Designing a minibinder against bovine SCP2 sterol-binding domain-containing protein 1

Target sequence: MWKRIDHQLKIKAGDGPQAGQFKELGPGREPAVPHPLSLSEFQTVPVFEDISQHVKEVGSQLVKKVNAIFQLDITKDGKTVHQWTIDLKNGSGDTYRGPARLPADTVFTIPEPVFMELILGKMNPQKAFLAGKFKVSGKVLLGQKLERVFKDWAKW

Starting binder sequence: LLRVLTQMMLAAAIPQSIEEKAREAGSEELRRRLMGRFTRFADENEGKDNMEGMSRLINEIRSL

Backbone model:
């Protein structure tokens, strides 16, 4: 099951110069928060990057249809270790790390493993809520607005 | 992610709507009956994504 994709740093290679120069691409930049968390952090970063890109592409439509600010509190051992905000109320939408800078309409509190299982489709959200595996505070009826937006999502 | 947030909100909205309607009616029997419907819905849709069904159930509860 091993992928064999060996393109490493020796990209580039032009076919000409023999200068023997080694190209440096990007000085060691950290794309994520410099924080010693584990594989769990890596799993959530792509999910948030995906929504951030989606908001850049269609945020004006989302703002018109949703008009709400959502805050995600990702927990570990009952303590919030990450906070993400999706602002679909102001301007053409925005996403950022940290708590909502304007009052959130809905706040989600969810342990990272539960969040990842829901994202992967491995956990039933109705049963997870009934079992107390996550908490939603605030305006939960916004889910109906999002359900309508999501019905159109396949077109995007 | 938006799909998951939607599922989470819908899953929470059903019991919240039940509590609101039961409080308005002053009826513990209504609350138990509607919670039974929600539990049955969750069992019938185990392993399935049925956001439309959740939204429909919310509408039924709120129209009482």

The site on this Bos taurus protein is largely hydrophobic, lined by target residues such as I51, F70, F108, F129 and L146, alongside polar N124, Q126, K127 and Q144. The 64-residue binder lays helix 1 against the nonpolar surface, while helices 2 and 3 supply most of the polar interactions. All structures and effects on binding here are computed, with none measured in a laboratory. Each step tests replacements in the current lead, the best design so far.

Step 1. Problem: What does M9L, in helix 1, do? Solution: It is predicted to be tolerated, and the starting design remains the current lead. Leucine keeps methionine's contacts with target T106, F108, V140 and G143 but loses F70, L142 and L146. A shorter hydrophobic side chain apparently fills enough of this pocket.

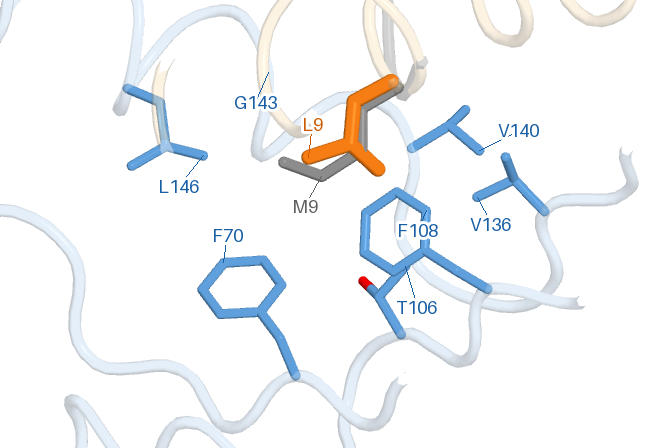
M9L near target F70, F108 and L146, with the old side chain gray, the new one orange and target residues blue. These views use one predicted model apiece and draw its polar contacts as dashes; the text follows the consensus of the predictions, so the two can differ.

Step 2. Problem: How does T6N + Q7F + M35Y, spanning helices 1 and 2, fare? Solution: The calculation is indifferent, so the set is dropped. Position 6 trades target E147 for F150, position 7 still meets target P125, and tyrosine rests on target L130, which methionine only grazed. The added aromatic rings bring no net gain in this combination.

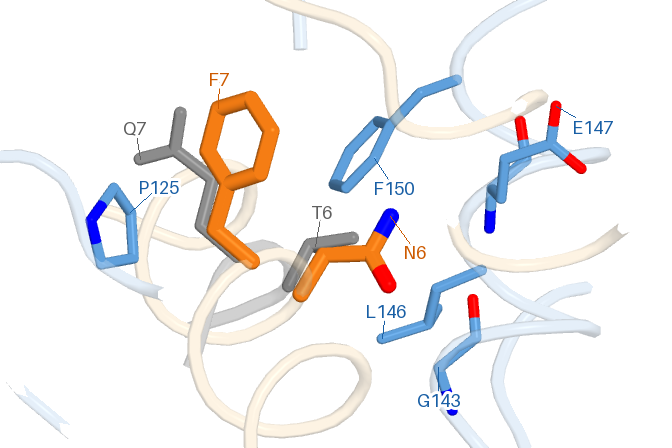
T6N and Q7F with target P125, G143, L146, E147 and F150.

Step 3. Problem: What follows from N59D in helix 3? Solution: The predicted effect is neutral, and asparagine stays. Both side chains hydrogen-bond to target Q144, whose amide can donate to either a neutral or a charged oxygen.

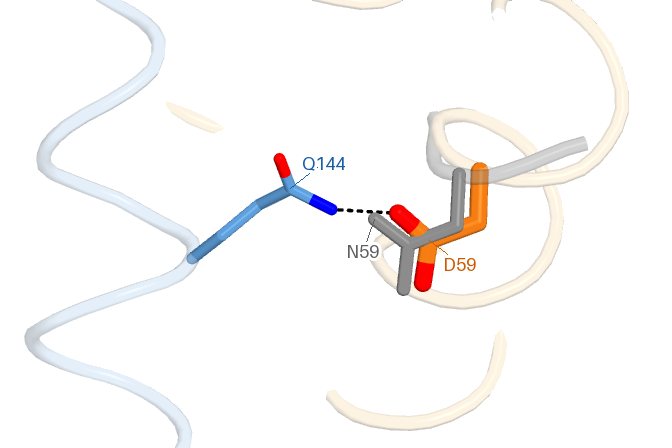
N59D beside target Q144.

Step 4. Problem: How is T6S, in helix 1, judged? Solution: It is tolerated in the calculation but not adopted. Threonine touches target G143, L146 and E147. Serine, a methyl group smaller, keeps target L146 and hydrogen-bonds to the G143 backbone, perhaps offsetting the lost packing.

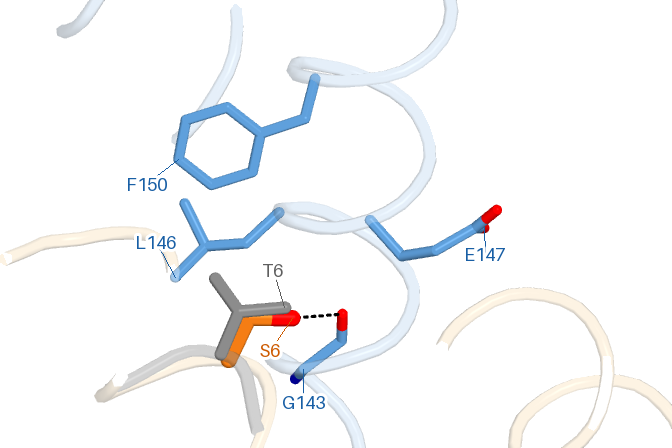
T6S among target G143, L146, E147 and F150.

Step 5. Problem: What happens with P15M in helix 1? Solution: This replacement is predicted to be advantageous and enters the current lead. Both residues contact target F129, and binder A11 now reaches that ring too. Flexible methionine may fit the aromatic surface better, and removing proline may let the helix settle more regularly.

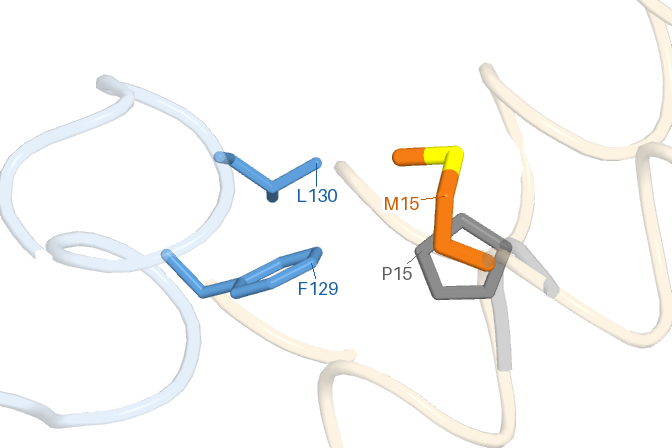
P15M with target F129 and L130.

Step 6. Problem: What is the effect of M51I in helix 3? Solution: The prediction hardly changes, so methionine remains. Isoleucine covers the same target residues, E147 and F150, suggesting that either nonpolar shape serves. Next door, binder E52 loses its salt bridge to target K151 but still touches it.

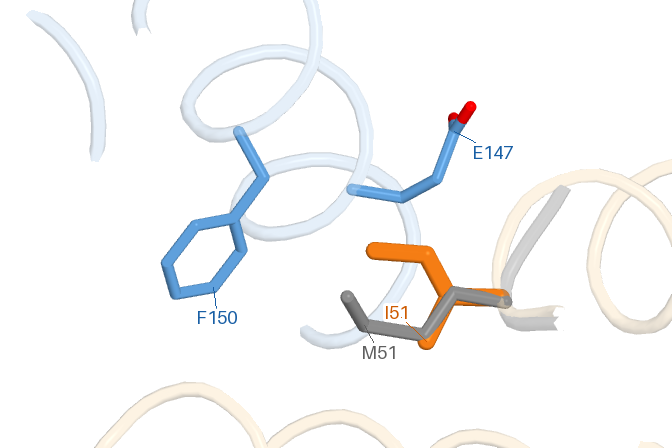
M51I against target E147 and F150.

Step 7. Problem: How does L1M, in the N-terminal loop, compare? Solution: The calculation favors it, and it is carried forward. Methionine retains leucine's contacts with target I51, L72, F115 and I119 while exchanging V47 for F48. Its longer, unbranched chain plausibly adapts better to this hydrophobic pocket.

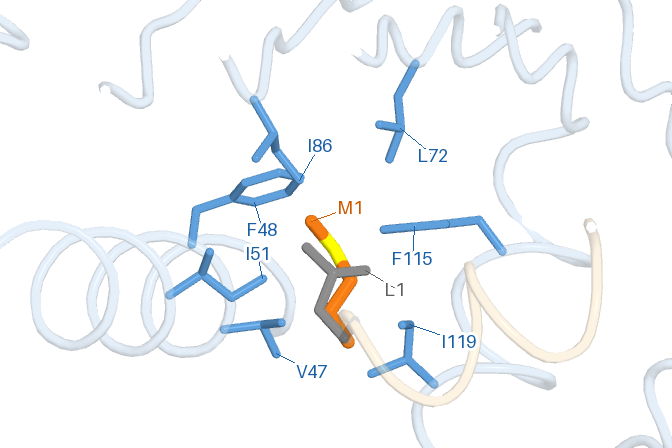
L1M among target V47, F48, I51, L72, F115 and I119.

Step 8. Problem: What comes of M8L + M9S + A42E, in helices 1 and 2? Solution: The set is predicted to be damaging and is discarded. Position 8 keeps its partners and adds target P125, while glutamate at 42 gains hydrogen bonds to target N124 and Q126. Serine at 9 bonds to the backbone of target V140 and G143 but gives up F70, T106, L142 and L146. Vacating that largely nonpolar pocket is a likely cause, although no replacement is isolated here.

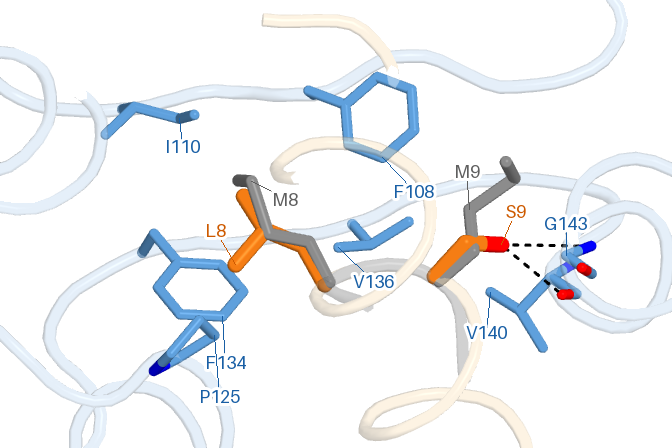
M8L and M9S with target F108, I110, P125, F134, V140 and G143.

Step 9. Problem: How does N59D behave now that the binder carries L1M + P15M? Solution: Again it is predicted to be tolerated and is left out. The hydrogen bond to target Q144 persists, and the added charge seems to offer nothing further.

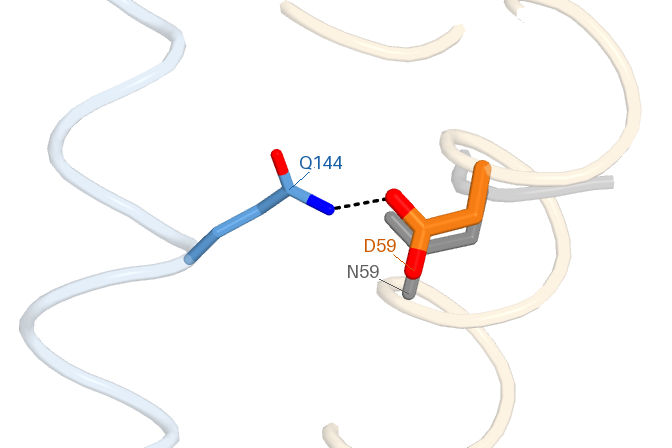
N59D and target Q144.

Step 10. Problem: What does E46T do in the loop between helices 2 and 3? Solution: It comes out level in the calculation, leaving the current lead unchanged. Glutamate's packing and salt bridge with target K127 give way to a hydrogen bond from threonine. An uncharged polar partner appears sufficient for this lysine.

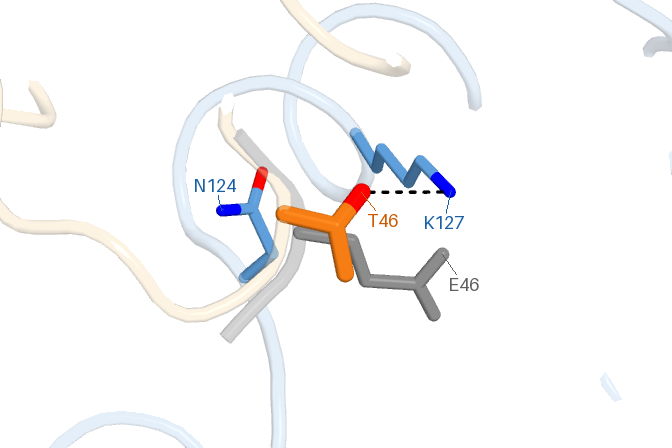
E46T near target N124 and K127.

Step 11. Problem: How does M1W, at the binder's N-terminus, fare? Solution: It is strongly disfavored by the calculation, and methionine stays. Tryptophan keeps target I51, reaches I86 and hydrogen-bonds to H54, but loses target F48, L72, F115 and I119. The rigid indole is probably too bulky to sit where leucine and methionine fit.

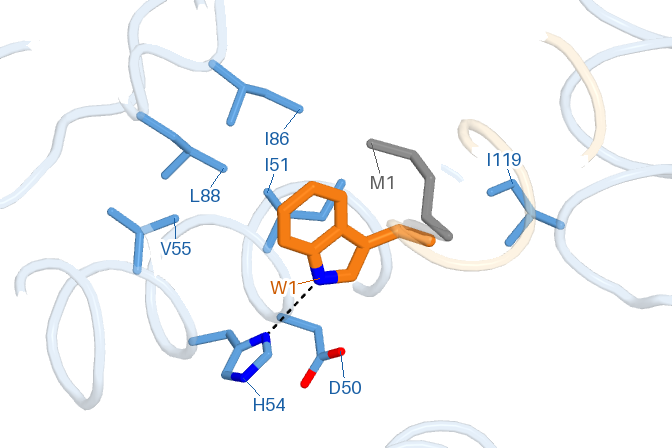
M1W with target I51, H54, I86 and I119.

Step 12. Problem: What results from T39R + E46D + M51I, running from helix 2 through the loop to helix 3? Solution: The combination is predicted to be advantageous, and all three join the current lead. Arginine lies against target L130, which threonine scarcely reached. Aspartate preserves the salt bridge to target K127 and adds a hydrogen bond to target N124, which also gains a backbone hydrogen bond with binder A42. Isoleucine keeps target E147 and F150. Since M51I alone is neutral in step 6, the other two may matter more, but neither is tested separately.

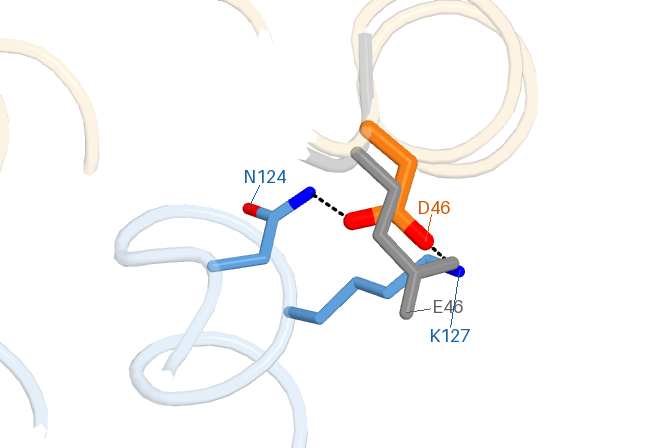
E46D beside target N124 and K127.

Step 13. Problem: How is S55N, in helix 3, judged? Solution: The calculation shows no clear preference, so serine is retained. Both residues hydrogen-bond to target Q144, and asparagine also bonds to target E147. Elsewhere, binder A42 loses its bond to target N124, which may cancel the gain.

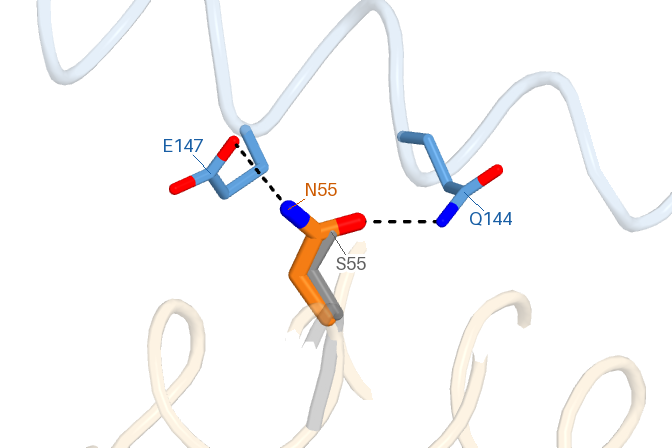
S55N with target Q144 and E147.

Step 14. Problem: What follows from Q16L in helix 1? Solution: Leucine is predicted to be tolerated but is not taken forward. It touches target V140 just as glutamine does, so its greater hydrophobicity finds no new partner.

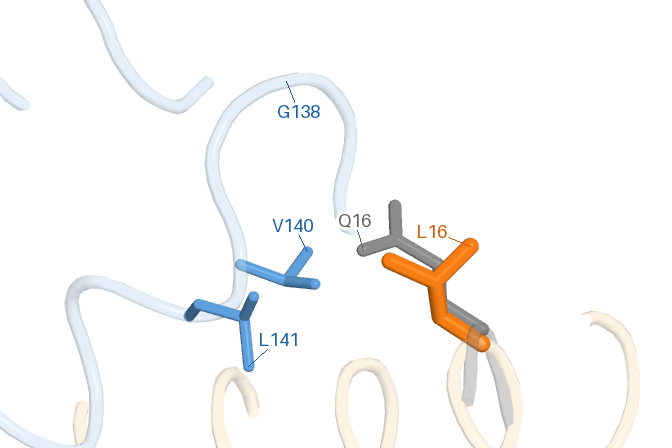
Q16L near target G138, V140 and L141.

Step 15. Problem: What happens with M9L + M15Y + M54R, in helices 1 and 3? Solution: The calculation disfavors the set, and the current lead stands. Leucine loses target L142 and L146 while gaining V140, tyrosine stays on target F129, and arginine adds a hydrogen bond to the existing contact with target Q126. M9L alone is tolerated in step 1, which casts suspicion on the other two or on the combination. The contacts do not settle the cause.

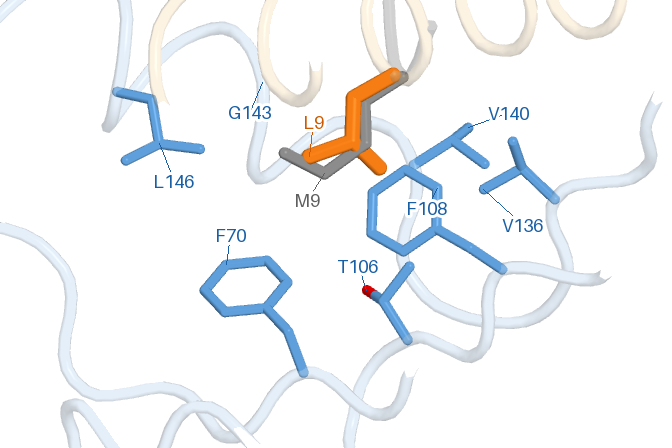
M9L among target F70, T106, F108, V140 and L146.

The best design is the one from step 12, carrying L1M + P15M + T39R + E46D + M51I. The calculation strongly favors it over the start and models its interface with confidence.

Final binder sequence: MLRVLTQMMLAAAIMQSIEEKAREAGSEELRRRLMGRFRRFADENDGKDNIEGMSRLINEIRSL

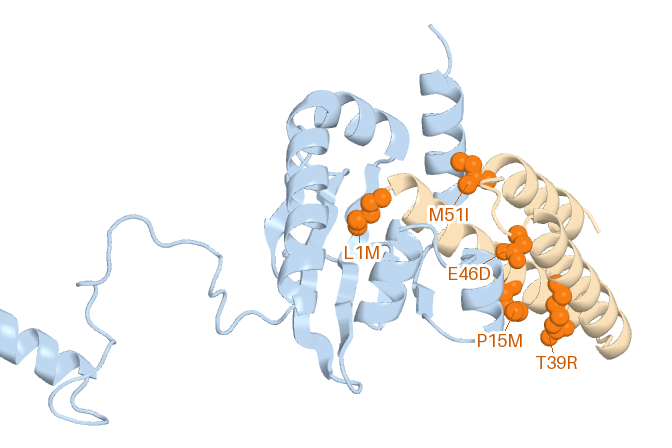
The final complex, with the target pale blue, the binder pale orange and side chains that differ from the start as orange spheres.

Against this target, the predictions favor a hydrophobic face on helix 1, with binder V4, L5, M8, M9 and A12 covering the surface around target F108, L118, F129 and L146. Methionine is preferred to leucine at binder position 1 and to proline at 15, while either methionine or leucine serves at 9. Around this core, they favor binder R39, D46 and I51 as a group, with the aspartate engaging target N124 and K127. Small hydrogen-bonding side chains at binder positions 55 and 59 suit target Q144. The clearest thing to avoid is tryptophan at position 1. Serine at 9, tyrosine at 15 and arginine at 54 also warrant caution, though each is disfavored only within a combination. Every disfavored design gains hydrogen bonds while losing some nonpolar contacts, so the predictions favor keeping the hydrophobic pockets filled when polar interactions are added.